# Nanobody replacements against an archaeal KH domain-containing protein

Target, a KH domain-containing protein from Archaea: MAFFKDKTGVSPINCIGVNGSIIFVVESGSAKKAVGQNGEKVKAISSALKKDIKIVERGKTMEDTIEKFIYPIPFNSSKVVKGTLAILLKNPEDRKKLNGNGRKTLRQLRELVKMYHQNVRSVQLL

Starting nanobody, numbered sequentially along the chain: QVQLQESGGGLVQAGGSLRLSCAKSGRYLSLEGMGWFRQAPGKEREFVAAIALLSGKTNYADSVKGRFTILRDKGMNTAYLQMNSLEPEDTAVYYCAAAQVVIGGRLDFAFWGQGTQVTVSS

Nothing was measured at the bench; all structures and outcomes are computational predictions.

## Step 1: Gln100Ile

Gln100, in the binder's CDR3, lay against target Val42 and hydrogen-bonded to the backbone of target Ile53. Gln100Ile was predicted to be harmless but was not kept. Isoleucine gave up the hydrogen bond and added target Val35, apparently an even trade.

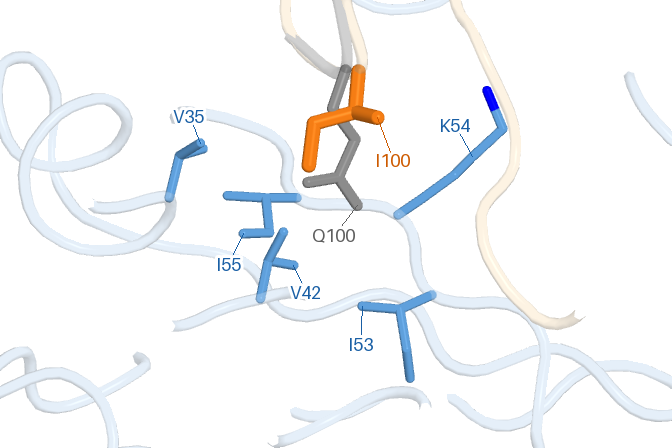
Gln100Ile near target Val35, Val42 and Ile53, with the old side chain gray, the new one orange and target residues blue. Dashes in these pictures mark polar contacts in a single prediction; a bond that most other predictions lack is treated as absent in the text.

## Step 2: Leu29Ile, Gln100Ile, Asp108Tyr

Leu29 in CDR1 touched target Val42, Gln100 met target Val42 and Ile53, and Asp108 in CDR3 formed a salt bridge with target Lys32. The combination was expected to enhance affinity and became the parent sequence. Ile29 additionally reached target Lys43 and Ser46, while Ile100 and Tyr108 both covered target Val35, with the ring still against Lys32. Broader packing probably outweighed the lost salt bridge, though no single replacement could be credited.

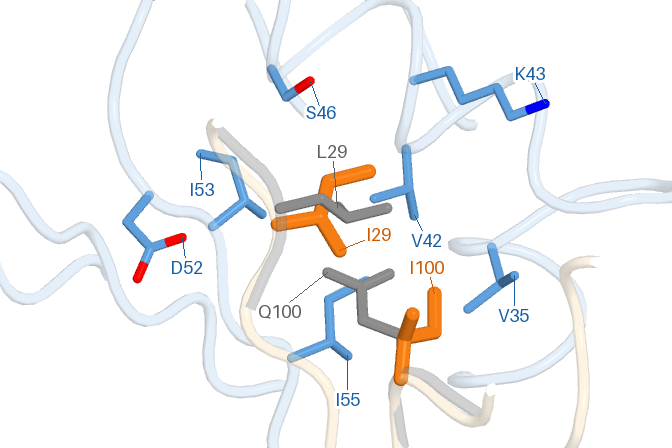
Leu29Ile and Gln100Ile beside target Val35, Val42, Lys43 and Ser46.

## Step 3: Tyr28His, Ile29Gln, Ile103Arg

In CDR1, Tyr28 rested on target Ser46, Lys50 and Lys51, and Ile29 on target Val42, Lys43 and Ser46. Ile103 in CDR3 touched target Ala31 and Lys32. Predicted affinity was far lower, and no reliable binding arrangement emerged. Making these packing residues more polar may have undermined both loops.

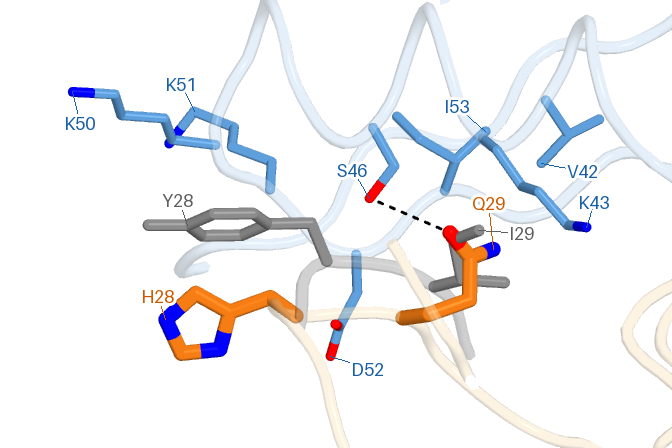
Ile29Gln and Tyr28His near target Val42, Ser46, Lys50 and Lys51.

## Step 4: Ile103Val

Ile103 contacted target Ala31 and Lys32. Shortening it left predicted affinity about unchanged, and the parent sequence stayed. Valine lost Ala31 but held Lys32, which seemed sufficient in this background.

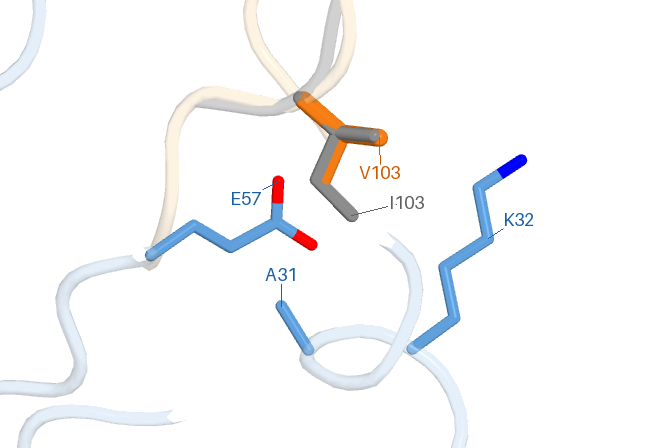
Ile103Val beside target Ala31, Lys32 and Glu57.

## Step 5: Tyr108Phe, Ala110Val, Phe111Tyr

Within CDR3, Tyr108 covered target Lys32 and Val35, Ala110 grazed target Val35, Asn38 and Gly39, and Phe111 leaned on target Gly39 and Lys43. These replacements were expected to reduce affinity. Val110 engaged target Gly39 and Lys43, but Phe108 left Lys32 and Tyr111 left Gly39. Binder Tyr28 and Ile29 also lost packing, so the cost may have been spread across loops.

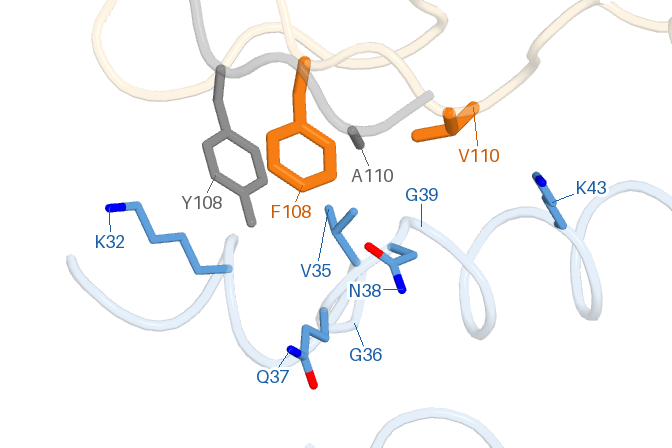
Tyr108Phe and Ala110Val near target Lys32, Val35, Gly39 and Lys43.

## Step 6: Ile29Val, Gly105Ser, Tyr108Arg

Ile29 sat against target Val42, Lys43 and Ser46, the backbone of CDR3 Gly105 hydrogen-bonded to target Tyr71, and Tyr108 covered target Lys32 and Val35. The set was predicted to be very harmful, leaving the binder's placement uncertain. Arginine beside target Lys32 could have been repelled, although reduced bulk at 29 or restricted backbone freedom at 105 were also plausible causes.

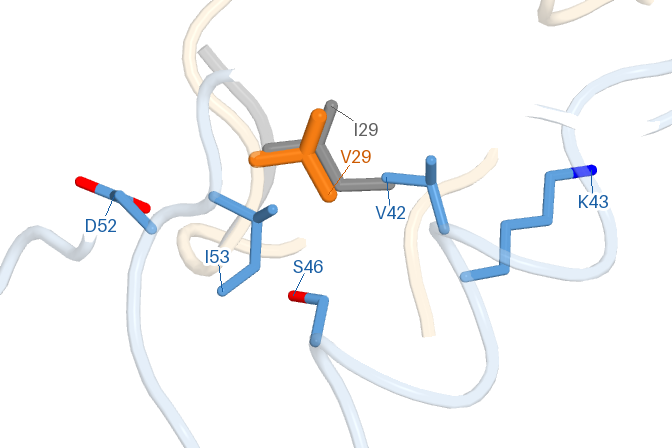
Ile29Val near target Val42, Lys43 and Ser46.

## Step 7: Tyr28Leu

Tyr28 lay along target Ser46, Lys50 and Lys51. With leucine, predicted affinity was lower. The lysine contacts and backbone pairing with target Ile53 survived, but packing against Ser46 gave way to a backbone hydrogen bond. A broad ring probably covered this surface better.

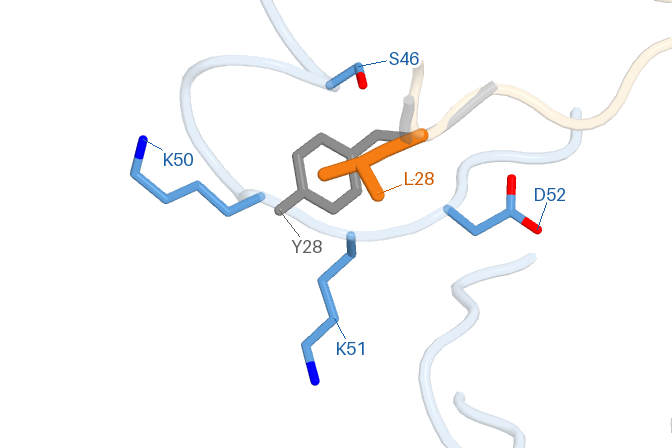
Tyr28Leu beside target Ser46, Lys50 and Lys51.

## Step 8: Ile100Trp, Val101Asn, Ala110Tyr

Ile100 touched target Val35 and Val42, neighboring Val101 touched target Ala31 and Ile55, and Ala110 made only glancing contact around target Gly39. The replacements were expected to reduce affinity sharply, and no trustworthy complex resulted. The large rings may have crowded CDR3, while asparagine seemed poorly suited to a nonpolar patch.

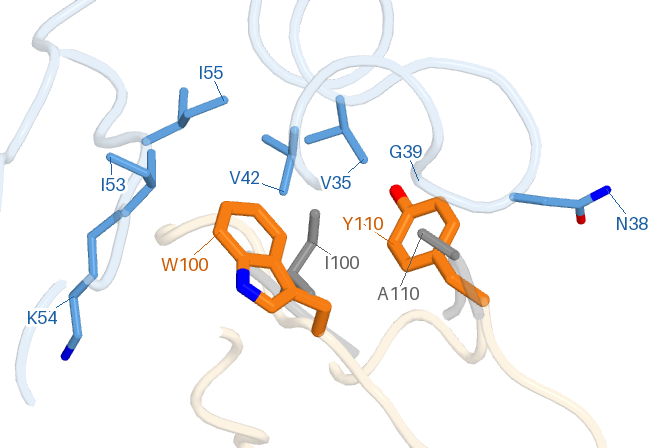
Ile100Trp and Ala110Tyr near target Val35, Gly39 and Val42.

## Step 9: Phe111Tyr

Phe111 rested against target Gly39 and Lys43. Adding a hydroxyl was predicted to be very harmful, and the binder could not be placed reliably. The site may lack room or a partner for that group, though this did not explain the milder loss in step 5, which included the same replacement.

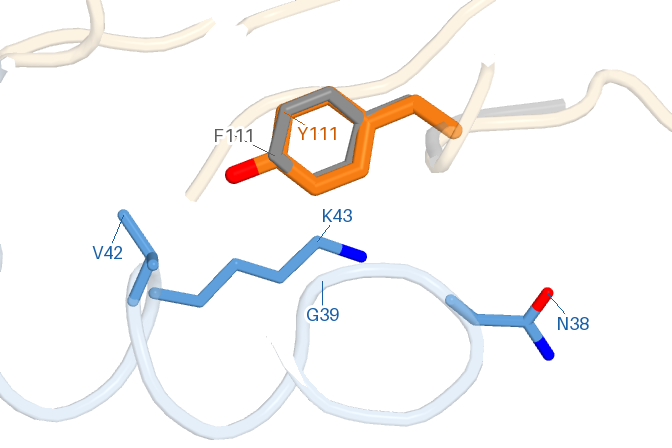
Phe111Tyr near target Gly39, Val42 and Lys43.

## Step 10: Glu32Asp

Glu32 in CDR1 formed a salt bridge with target Lys54. Predicted affinity was higher with aspartate, which entered the parent sequence. The bridge persisted and the backbone of binder Arg27 gained a hydrogen bond to target Ser46, while binder Gln1 and Gly105 lost theirs. The shorter acid may have seated CDR1 better, but the contacts did not clearly explain the gain.

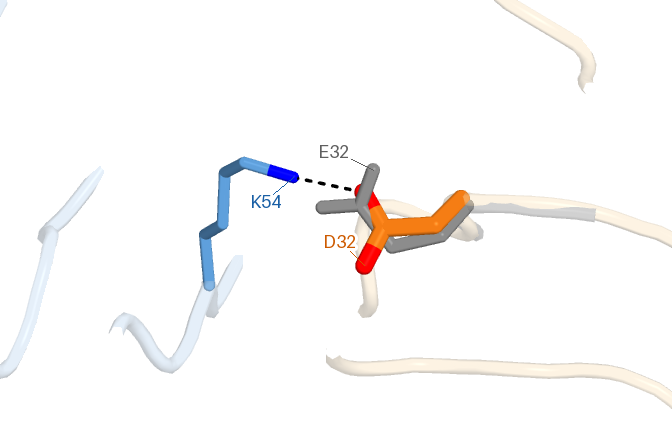
Glu32Asp opposite target Lys54.

## Step 11: Ile100Thr

Ile100 spanned target Val35 and Val42. Threonine was expected to reduce affinity. It only brushed target Val35 and Ile55, and binder Val101 and Tyr108 lost packing too. Since polar glutamine had matched isoleucine in step 1, short reach was a likelier problem than polarity alone.

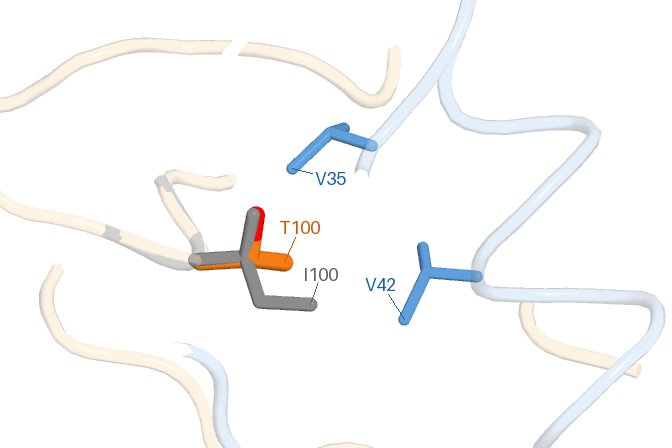
Ile100Thr beside target Val35 and Val42.

## Step 12: Leu54Thr, Ser55Thr, Leu107Ile

In CDR2, Leu54 nestled against target Ile70 and Ile73, while Ser55 met target Pro72, Ile73 and Lys97. Leu107 in CDR3 touched target Tyr71. Predicted affinity fell steeply, with no dependable arrangement of the complex. All the new side chains branch near the backbone, which may have distorted the loops around this target segment.

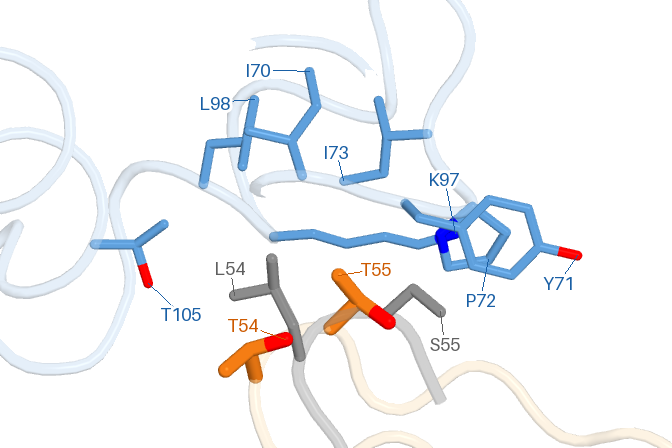
Leu54Thr and Ser55Thr near target Ile70, Pro72, Ile73 and Lys97.

## Step 13: Ser55Glu, Val102Tyr, Ala110Asn

Ser55 adjoined target Pro72 and Ile73 and hydrogen-bonded through its backbone to target Lys97. Val102 in CDR3 touched target Tyr71, and Ala110 skimmed the surface near target Gly39. Together the replacements were predicted to be very harmful, yielding no credible placement. Each added bulk, so crowding was one possible cause.

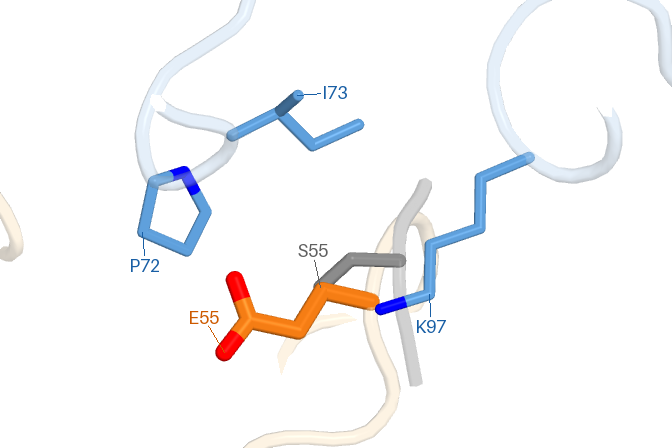
Ser55Glu near target Pro72, Ile73 and Lys97.

## Step 14: Ile103Arg

Ile103 lay against target Ala31 and Lys32. Arginine, now tried alone, was expected to reduce affinity greatly. It moved to target Gly29 and made a backbone hydrogen bond to target Glu57, while binder Ile100 and Val101 lost target Val42 and Ala31, respectively. A long positive side chain near Lys32 probably displaced CDR3, and may also have contributed in step 3.

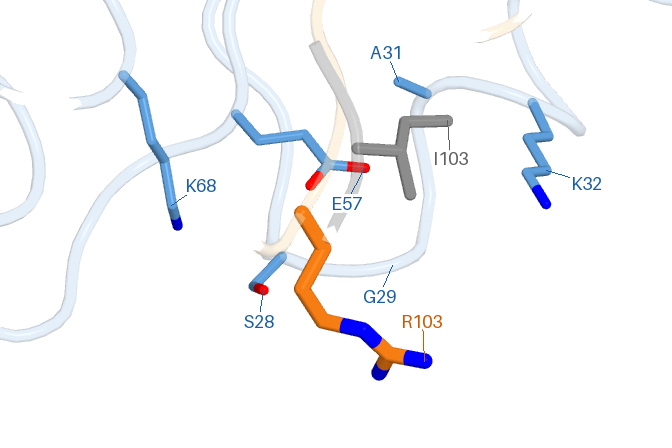
Ile103Arg near target Gly29, Ala31, Lys32 and Glu57.

## Step 15: Leu54Asn, Arg106Lys, Tyr108Trp

Leu54 contacted target Ile70 and Ile73, CDR3 Arg106 grazed target Tyr71, and Tyr108 covered target Lys32 and Val35. Predicted affinity was much lower. Lys106 and Trp108 kept their predecessors' partners, but Asn54 traded the isoleucines for a hydrogen bond to the target Tyr71 backbone. That lost hydrophobic contact was a likely cause, although binder Val101 and Ile103 also lost packing.

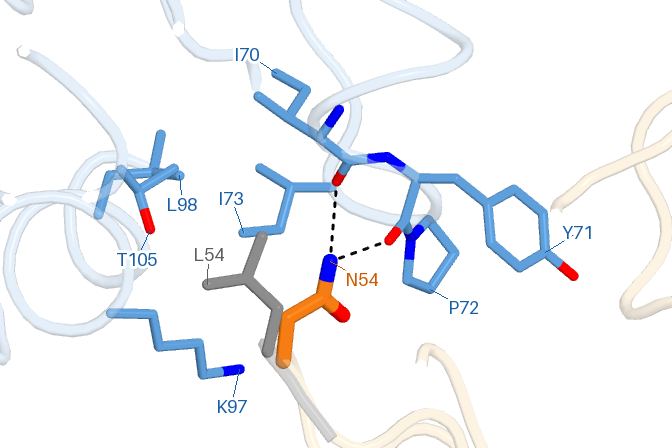
Leu54Asn near target Ile70, Tyr71 and Ile73.

## Step 16: Leu107Phe

Leu107 leaned on target Tyr71. Phenylalanine was predicted to be helpful and joined the parent sequence. It kept that partner, plausibly with better ring-to-ring packing. Binder Lys57 in CDR2 also gained contact with target Ile73 and a salt bridge to target Asp94, despite approaching the like-charged target Lys97.

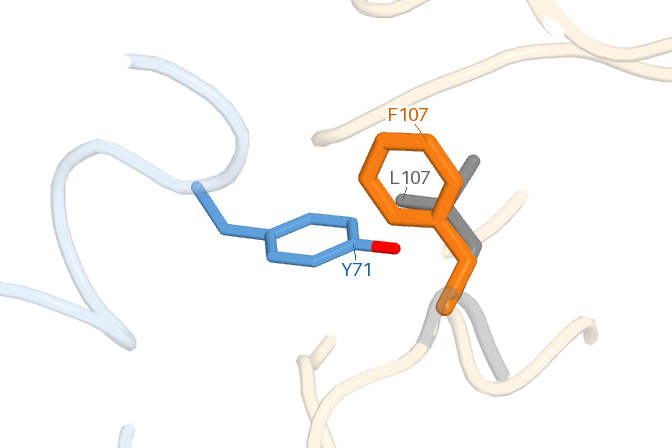
Leu107Phe beside target Tyr71.

## Step 17: Ile29Leu, Ile100Ala, Val102Glu

Ile29 touched target Val42, Lys43 and Ser46, Ile100 touched target Val35 and Val42, and Val102 touched target Lys68 and Tyr71. The set was expected to reduce affinity severely. The binder shifted, Leu29 had only a backbone hydrogen bond to target Asp52, and Ala100 and Glu102 made marginal contact. Lost nonpolar packing across both loops probably allowed the slip.

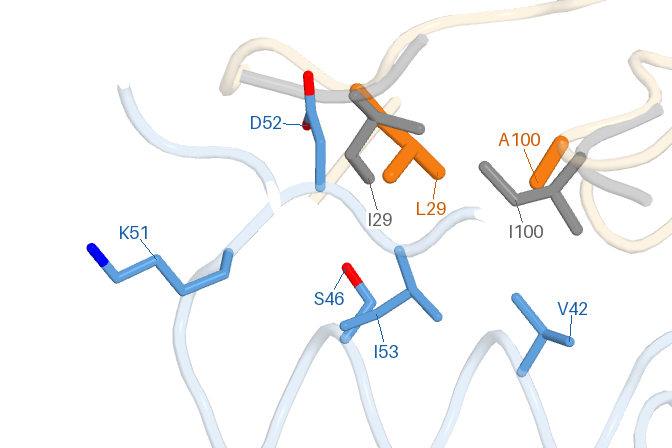
Ile29Leu and Ile100Ala near target Val42, Ser46 and Asp52, with the old binder overlaid on the new pose.

## Step 18: Ile103Val

Ile103 now reached target Glu57 as well as Ala31 and Lys32. With valine, predicted affinity was lower. The shorter side chain merely brushed these residues. Unlike in step 4, it did not hold Lys32, suggesting that the intervening replacements had made the extra length matter.

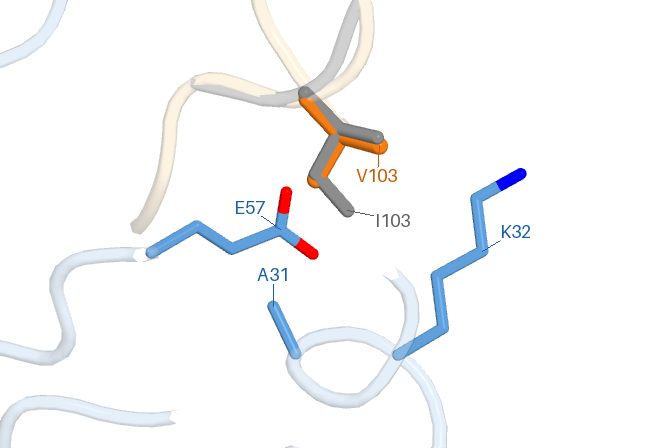
Ile103Val near target Ala31, Lys32 and Glu57.

## Final design and target preferences

The best design came from step 16 and carried Leu29Ile, Glu32Asp, Gln100Ile, Leu107Phe and Asp108Tyr. Its predicted affinity was far higher than the starting nanobody's, with moderate confidence in the modelled interface.

Final sequence: QVQLQESGGGLVQAGGSLRLSCAKSGRYISLDGMGWFRQAPGKEREFVAAIALLSGKTNYADSVKGRFTILRDKGMNTAYLQMNSLEPEDTAVYYCAAAIVVIGGRFYFAFWGQGTQVTVSS

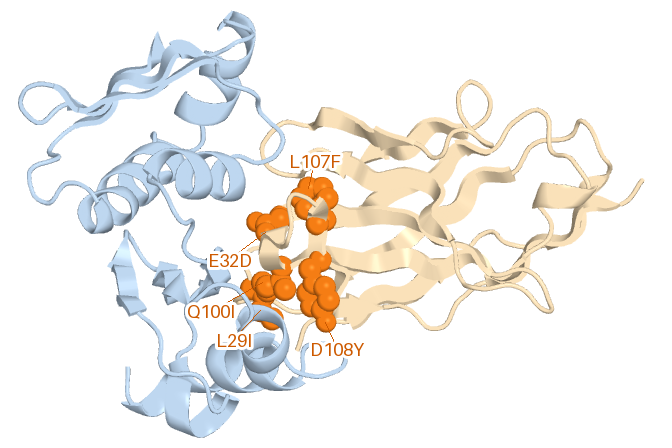
The final complex, with the target pale blue, the binder pale orange and side chains that differ from the start as orange spheres.

In CDR1, the predictions favored Tyr28 over target Ser46, Lys50 and Lys51, and a short acid at binder position 32 facing target Lys54. In CDR3, they favored enough reach at 100 to meet target Val42, isoleucine at 103 beside target Ala31 and Lys32, and phenylalanines at 107 and 111 against target Tyr71 and Gly39/Lys43, respectively.

Support for Ile29, Tyr108 and a hydrophobic Leu54 against target Ile70 and Ile73 came only from combined replacements, as did support for the compact valines at 101 and 102. The clearest changes to avoid were arginine at 103, a hydroxyl on the ring at 111, and smaller side chains at 28, 100 and, in the final background, 103.